A methionine on one of the target's helices, surrounded by glutamines and hydrophobic neighbours, marks the site that this nanobody covers. The target is a lysozyme inhibitor LprI N-terminal domain-containing protein from Acinetobacter, possibly just one domain of it. All structures and binding outcomes here are computed predictions, and none comes from an assay.

Target sequence: MKLKRSVFLFCSVMMSLAHAEVLTQTDYDQQIQHHMQIIQQTKAVLDEPNSKADANQQSQAFCDRLNAYEQIAKLSKDNANLEMASIMLMASQSFLDKQKARLGGSGMTAEVFCAGKIKQ

Starting nanobody: EVQLVESGGGLVQPGRSLTLSCAASGSISDLNVDGWYRQAPGKQRELVAAIWNEFTYYADSVKGRFTISRDNAKNSIYLQMNSLRPEDTALYYCARKPLLSPGLRYWGQGTQVTVSS

Predicted structure:
Amino acid sequence: MKLKRSVFLFCSVMMSLAHAEVLTQTDYDQQIQHHMQIIQQTKAVLDEPNSKADANQQSQAFCDRLNAYEQIAKLSKDNANLEMASIMLMASQSFLDKQKARLGGSGMTAEVFCAGKIKQ
Amino acid sequence: EVQLVESGGGLVQPGRSLTLSCAASGSISDLNVDGWYRQAPGKQRELVAAIWNEFTYYADSVKGRFTISRDNAKNSIYLQMNSLRPEDTALYYCARKPLLSPGLRYWGQGTQVTVSS
């Protein structure tokens, strides 16, 4: 009873507030680094002409890349006063807008295409 | 170790143009944000322009007058400065921010731009 009550109250409230919290420059830089590393890892699958990735690996890498740019945009928007946040937001949002247009032209959304592939 | 070397500064009259160049020892990539900063006497260093991929950022004070660009083959970053004003007088620094290395930034030595009659 105590564990169940404490876990639900703290997890729900803390998770919501943590996503909205302003970061230090050091923490922002580290989170940007994390998502940039994910983006870098997708290049071997998506960008190399000689990639041997199958369709599932390509779909997973695309969705990983999409989510990484979404996180960069969110972090940068929430921390607009930090160094580099403006250019990181503009670039990541431009990427996301291009992907939304590509998927919309096929009648698809990122939520549908990436269902079950994005981790938070 | 990335080395950044600026050139192209000088004394110019108001309304004239200059092009600053920055030669980098490391390759240009989407893993770096490259930029130009300036510091006028008695002021804090400020970001003037930055480039990441095809995307650019400009401080409001230079929008429409300055253009940042890069040449991947030459590992060089440029700042085209048009319609120069006396308030653009500063030491201009090229900088590189590696996105995979938090807390790290590379700086050049700076090149002086003086806009005066």
């Amino acid at each position: 009873m105590k564990l169940k009550r404490s876990v639900f109250l703290f997890c729900s409230v803390m998770m919501s507030l943590a996503h909205a919290e302003v970061l230090t420059q050091t923490d922002y830089d580290q989170q940007i680094q994390h998502h940039m590393q994910i983006i870098q890892q997708t290049k071997a699958v998506l960008d190399e002409p000689n990639s041997k990735a199958d369709a599932n690996q390509q779909s997973q890498a695309f969705c990983d890349r999409l989510n990484a740019y979404e996180q960069i945009a969110k972090l940068s928007k929430d921390n607009a006063n930090l160094e580099m946040a403006s250019i990181m937001l503009m670039a990541s949002q431009s990427f996301l807008d291009k992907q939304k247009a590509r998927l919309g032209g096929s009648g698809m959304t990122a939520e549908v295409f990436c269902a079950g592939k994005i981790k938070q | 170790e990335v080395q950044l070397v600026e050139s192209g500064g000088g004394l110019v009259q108001p309304g004239r143009s200059l092009t600053l160049s920055c030669a980098a020892s490391g390759s240009i990539s989407d893993l770096n944000v490259d930029g130009w900063y300036r510091q006028a006497p008695g002021k804090q260093r400020e970001l003037v322009a930055a480039i990441w991929n095809e995307f650019t950022y400009y401080a409001d004070s230079v929008k429409g007058r300055f253009t940042i660009s890069r040449d991947n083959a030459k590992n060089s970053i440029y700042l085209q400065m048009n319609s120069l004003r006396p308030e653009d007088t500063a030491l201009y620094y090229c900088a590189r921010k590696p996105l995979l290395s938090p807390g790290l930034r590379y700086w050049g030595q700076g090149t002086q731009v003086t806009v005066s009659s």

Residues are numbered sequentially along each chain, without an antibody numbering scheme, which makes that target methionine M36. Every swap is made in the binder. Each design is built on and compared with the baseline, the best design so far, which at first is the starting nanobody.

Problem: What happens when L100G removes a side chain from CDR3?

Solution: The design underperforms the baseline in silico by a wide margin and is dropped. Leucine rests against target M36 and Q37, whereas the glycine variant cannot be placed reliably on the target. Lost hydrophobic contact and a more flexible loop are both plausible causes.

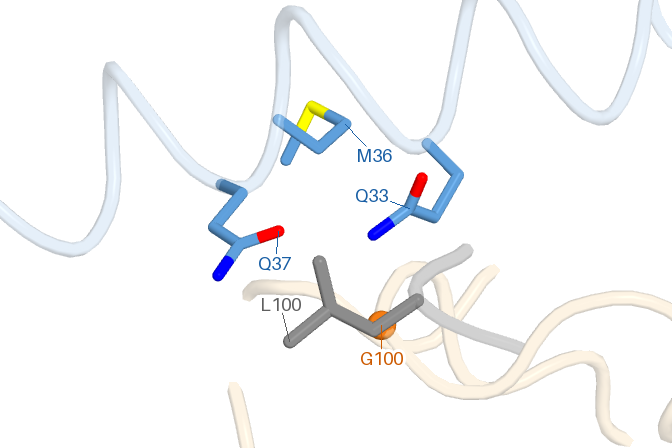
L100G overlaid on the earlier design's pose, with the old side chain in gray, the new residue in orange and target Q33, M36 and Q37 in blue. The close-ups each come from a single predicted structure, whose polar contacts are dashed; the discussion ignores those that don't recur across predictions.

Problem: How does P102S, further along CDR3, fare?

Solution: It underperforms in silico, so proline stays. Proline lies against target D29, Q30 and Q33. Serine keeps Q30 and Q33 and hydrogen-bonds to the latter, but leaves D29. Elsewhere, binder Y37 loses its hydrogen bond to target E83, and gains such as a salt bridge from binder R105 to target D29 apparently do not compensate.

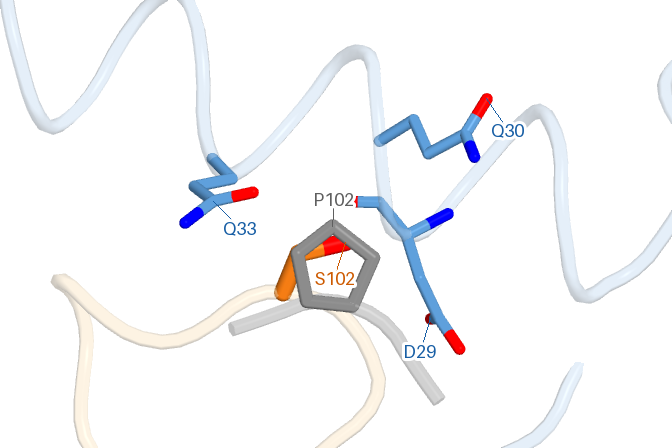
P102S with target D29, Q30 and Q33.

Problem: Y57M trades a ring in CDR2 for a flexible chain. Does it matter?

Solution: The computed result is about level with the baseline, and tyrosine is kept. Both side chains sit against target S86 and I87, which suggests that this contact does not require an aromatic ring.

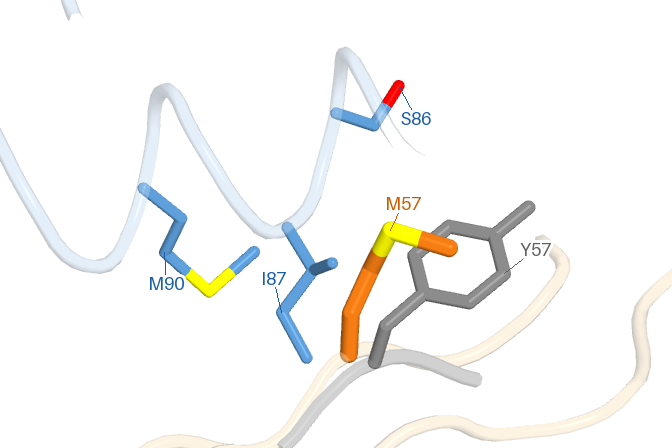
Y57M beside target S86, I87 and M90.

Problem: What does L31F do in CDR1?

Solution: This design outperforms the baseline in silico and replaces it. Leucine leans on target Q40, while phenylalanine also reaches M36, I39 and K43. The broad, nonpolar ring probably suits this stretch of helix because it can cover both hydrophobic side chains and the carbon stems of glutamine and lysine.

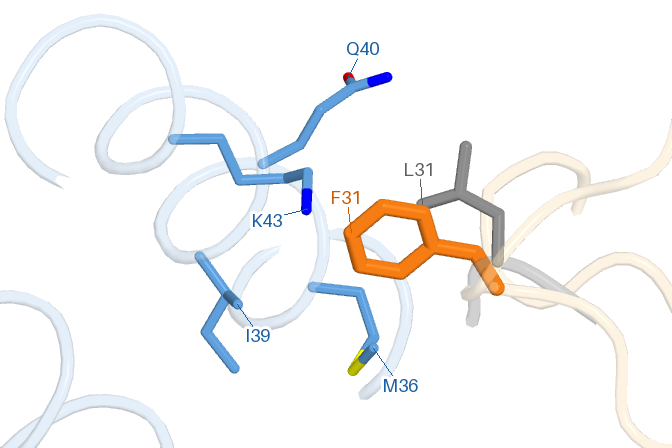
L31F with target M36, I39, Q40 and K43.

Problem: How does T56V/S101T, which changes CDR2 and CDR3 together, compare?

Solution: It roughly ties in silico, and neither swap is kept. Before and after, binder position 56 only grazes target I87 and M90, and position 101 only grazes Q33. Modest changes at the fringe seem to have little to act on.

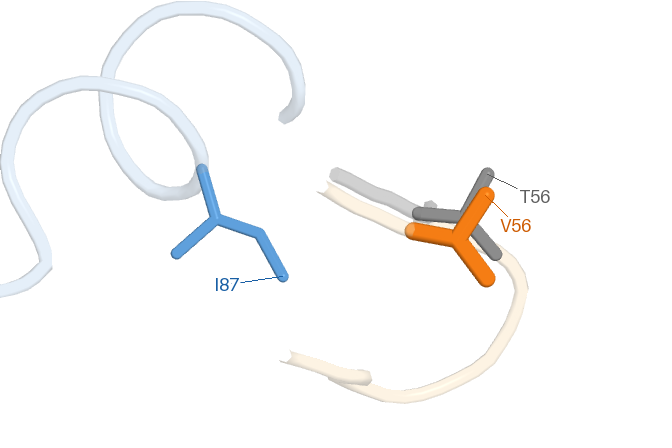
T56V next to target I87.

Problem: What follows from the neighbouring CDR1 swaps D30L/F31Y?

Solution: The pair underperforms in silico and is discarded. Uncharged leucine cannot keep the aspartate's salt bridge to target K43 and hardly meets that residue. Tyrosine retains target M36 and Q40 but gives up the phenylalanine's contacts with I39 and K43. The lost charge, the added hydroxyl or both could be responsible.

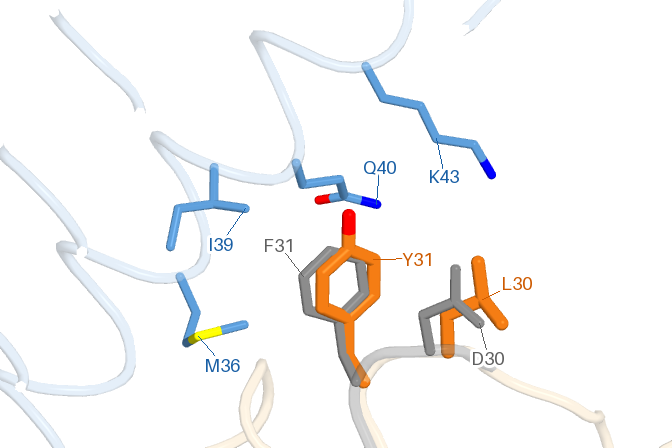
D30L/F31Y with target M36, I39, Q40 and K43.

Problem: L99N replaces a CDR3 leucine with a polar residue of similar size. What is the effect?

Solution: In silico, the design underperforms heavily, and leucine remains. Leucine nestles against target M36 and M88, whereas asparagine leaves both and makes a backbone hydrogen bond to Q33. Nearby, binder L100 loses target Q37 and binder P102 loses Q33. An amide is probably a poor partner for the methionines, and the disturbance seems to spread along the loop.

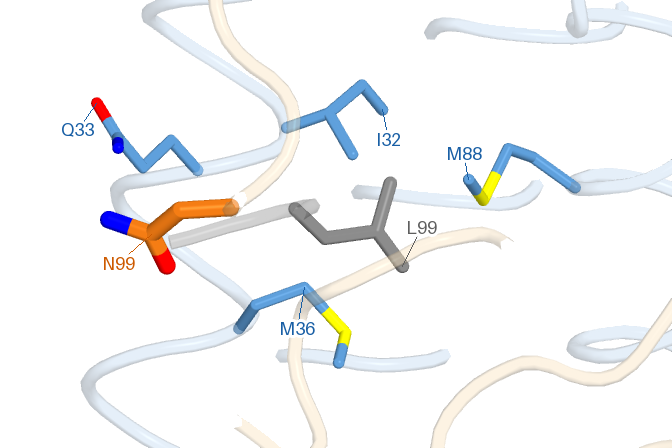
L99N among target I32, Q33, M36 and M88.

Problem: What happens when the CDR3 proline becomes alanine, in P102A?

Solution: Alanine outperforms proline in silico and joins the baseline. It preserves the contacts with target D29, Q30 and Q33 and adds a backbone hydrogen bond to Q33. Unlike proline, alanine has a backbone NH to donate. Serine has one too and fares worse than proline, so the benefit may lie in adding a bond while keeping the packing intact.

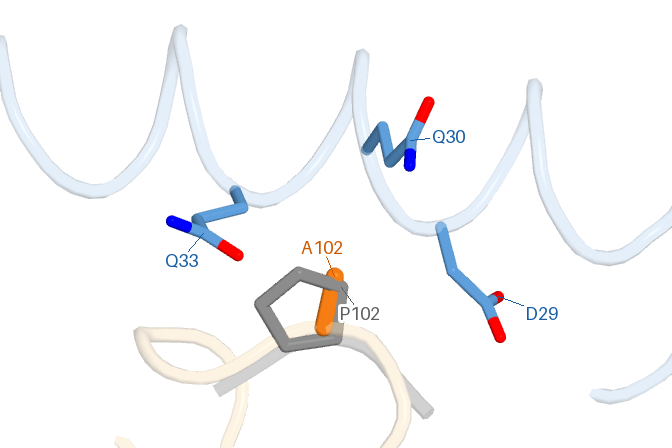
P102A with target D29, Q30 and Q33.

Problem: How does W52Y, a change of aromatic ring in CDR2, turn out?

Solution: The swap outperforms the baseline in silico and is carried forward. Tryptophan touches target M36, I87, M88 and A91, of which tyrosine keeps I87 and A91. Binder L47, in the framework, gains target E83, while binder Y57 loses S86. These contacts do not explain the improvement.

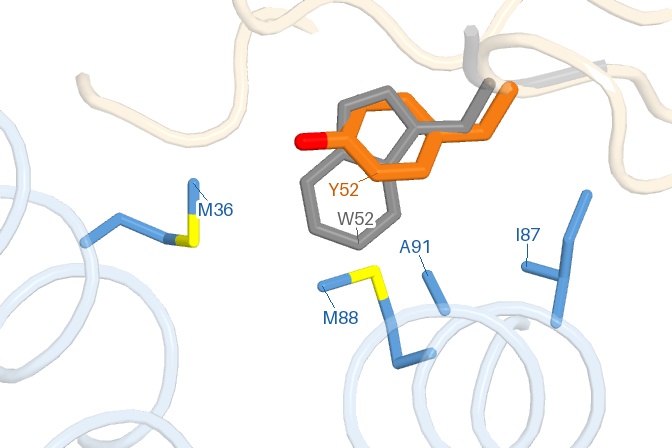
W52Y beside target M36, I87, M88 and A91.

Problem: F31G/Y52L replaces aromatic residues in CDR1 and CDR2. What results?

Solution: The design underperforms in silico, so both rings stay. In the current baseline, phenylalanine meets target M36, Q40 and K43, while glycine makes no lasting contact. Leucine at binder position 52 holds on to target I87 but loses A91. Reduced packing is a likely cause, though the cost cannot be divided between the swaps.

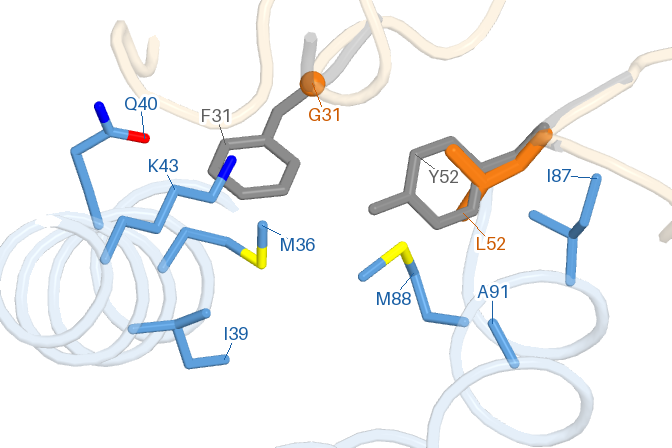
F31G/Y52L with target M36, I39, Q40, K43, I87, M88 and A91.

Problem: With the other loops now altered, what does restoring the starting residue by F31L do?

Solution: Leucine underperforms phenylalanine in silico and is rejected. It merely brushes target M36 and Q40, where the ring presses on both and on K43. Binder L100 also loses target Q40, and binder L47 loses E83. This isolated swap suggests that the ring still matters in the new background.

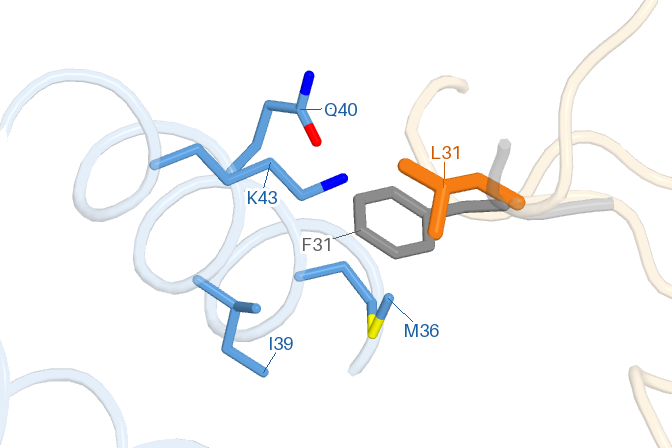
F31L with target M36, I39, Q40 and K43.

Problem: V33I lengthens a CDR1 side chain by one carbon. How does it compare?

Solution: The two designs are about even in silico, and valine stays. Valine contacts target M84, and isoleucine extends to M88 as well, but the added contact brings no clear predicted benefit.

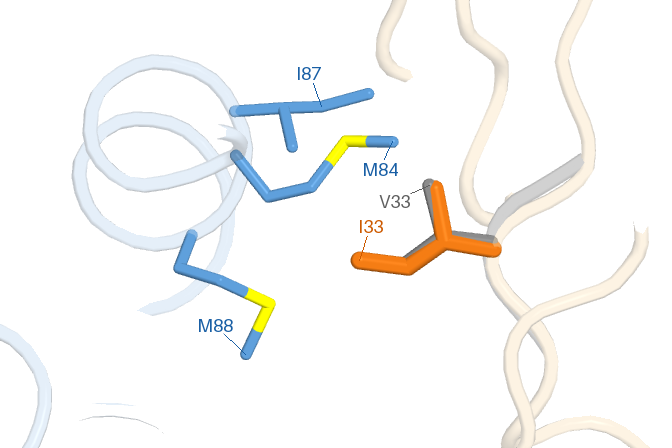
V33I near target M84, I87 and M88.

Problem: What comes of replacing asparagines in CDR1 and CDR2 with N32Y/N53Q?

Solution: Computed performance is essentially unchanged, and the baseline stands. Neither position engages the target consistently before or after the swaps, which probably explains the indifference.

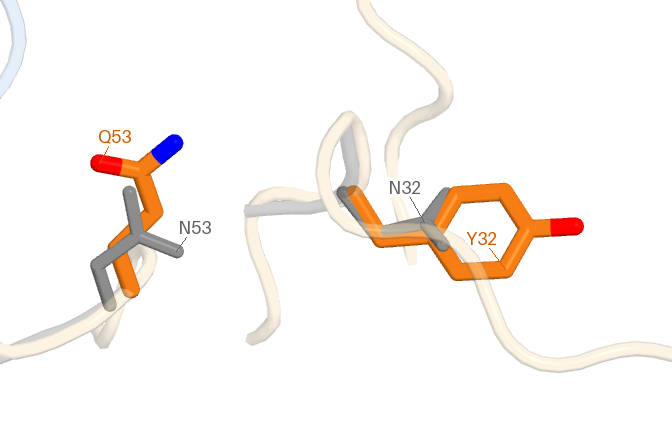
N32Y/N53Q, with no target residue near enough to be drawn.

Problem: D30E/S101R lengthens an acid in CDR1 and adds a positive charge to CDR3. How does it fare?

Solution: It outperforms in silico and becomes the baseline. Glutamate keeps the salt bridge to target K43 and now also lies against that residue, while arginine, like serine, only skims target Q33. Binder F31, Y52 and Y57 pick up target I39, M36 and S86 respectively, and binder L47 loses E83. The longer acid may let the loops settle more closely, but neither swap is tested alone, so neither can take the credit.

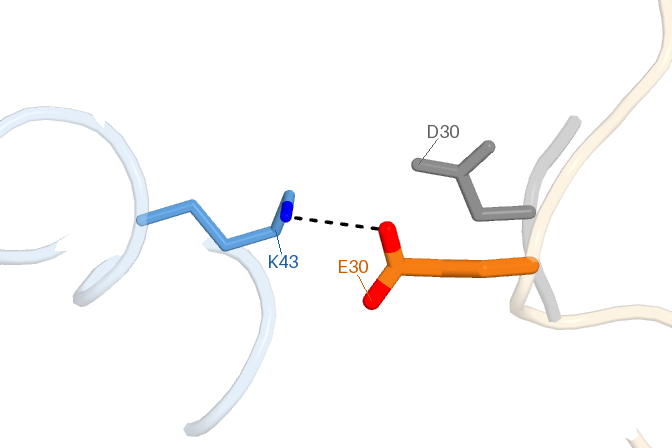
D30E with target K43.

Problem: What does F31L do now that its neighbour is glutamate?

Solution: The swap again underperforms in silico, and phenylalanine is retained. Firm contact with target M36, I39, Q40 and K43 dwindles to glancing contact with M36, Q40 and K43. Binder E30 also stops packing against target K43, binder Y52 loses M36 and binder Y57 loses I87, so the ring may help seat other parts of the interface.

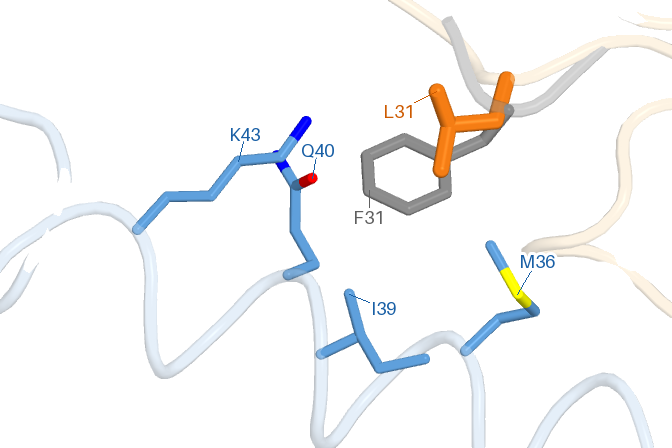
F31L beside target M36, I39, Q40 and K43.

Problem: How does V33I behave on this baseline?

Solution: It makes no appreciable difference in silico and is not adopted. Isoleucine again adds target M88 to the contact with M84, while binder Y57 loses target S86. Either branched side chain appears adequate here.

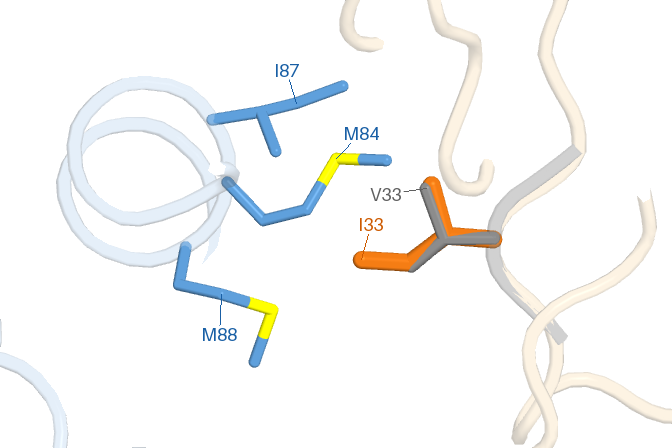
V33I with target M84, I87 and M88.

The best design overall carries D30E/L31F/W52Y/S101R/P102A. It far outperforms the starting nanobody in silico, and its interface is predicted with confidence.

Final sequence: EVQLVESGGGLVQPGRSLTLSCAASGSISEFNVDGWYRQAPGKQRELVAAIYNEFTYYADSVKGRFTISRDNAKNSIYLQMNSLRPEDTALYYCARKPLLRAGLRYWGQGTQVTVSS

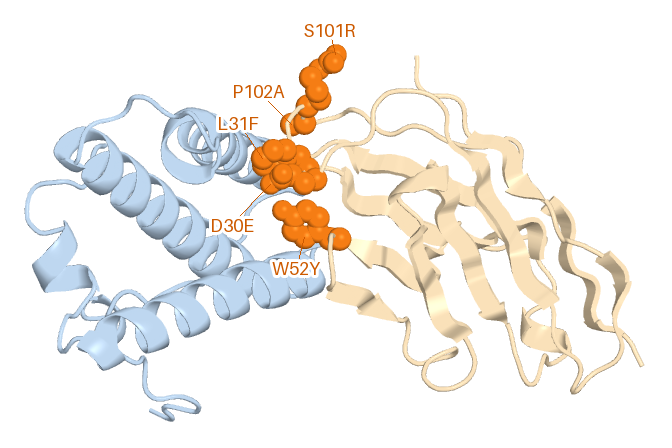
The whole final complex, with the target in pale blue, the binder in pale orange and the side chains that differ from the start as orange spheres.

Against this target, the predictions favor a binder that surrounds target M36 with hydrophobic side chains. The clearest support is for phenylalanine at binder position 31, spanning the target helix from M36 to K43, and for leucines at positions 99 and 100, which also reach target M88 and Q37 respectively. Tyrosine is preferred to tryptophan at binder position 52, beside target I87 and A91. At position 102, alanine is favored, combining compact packing with a backbone hydrogen bond to target Q33.

Around this core, the modelled interface pairs binder E30 with target K43, binder K97 with target D29, and binder R105 and Y37 with target E83, while binder F55 covers the target helix from I87 to S94. Of these binder positions only 30 is varied, always alongside another swap, so their individual importance is uncertain. Methionine at binder position 57 and isoleucine at 33 are tolerated without gain, as are the peripheral swaps tried at 32, 53 and 56.

The predictions disfavor asparagine at binder position 99 and glycine at 100 most strongly. They also argue against serine at 102, shrinking the ring at 31 to leucine, and removing the acid at 30 while putting tyrosine at 31. Extra contact alone is no guarantee of better predicted binding: the favored design keeps close nonpolar packing around the target's methionines, with complementary charges at the rim.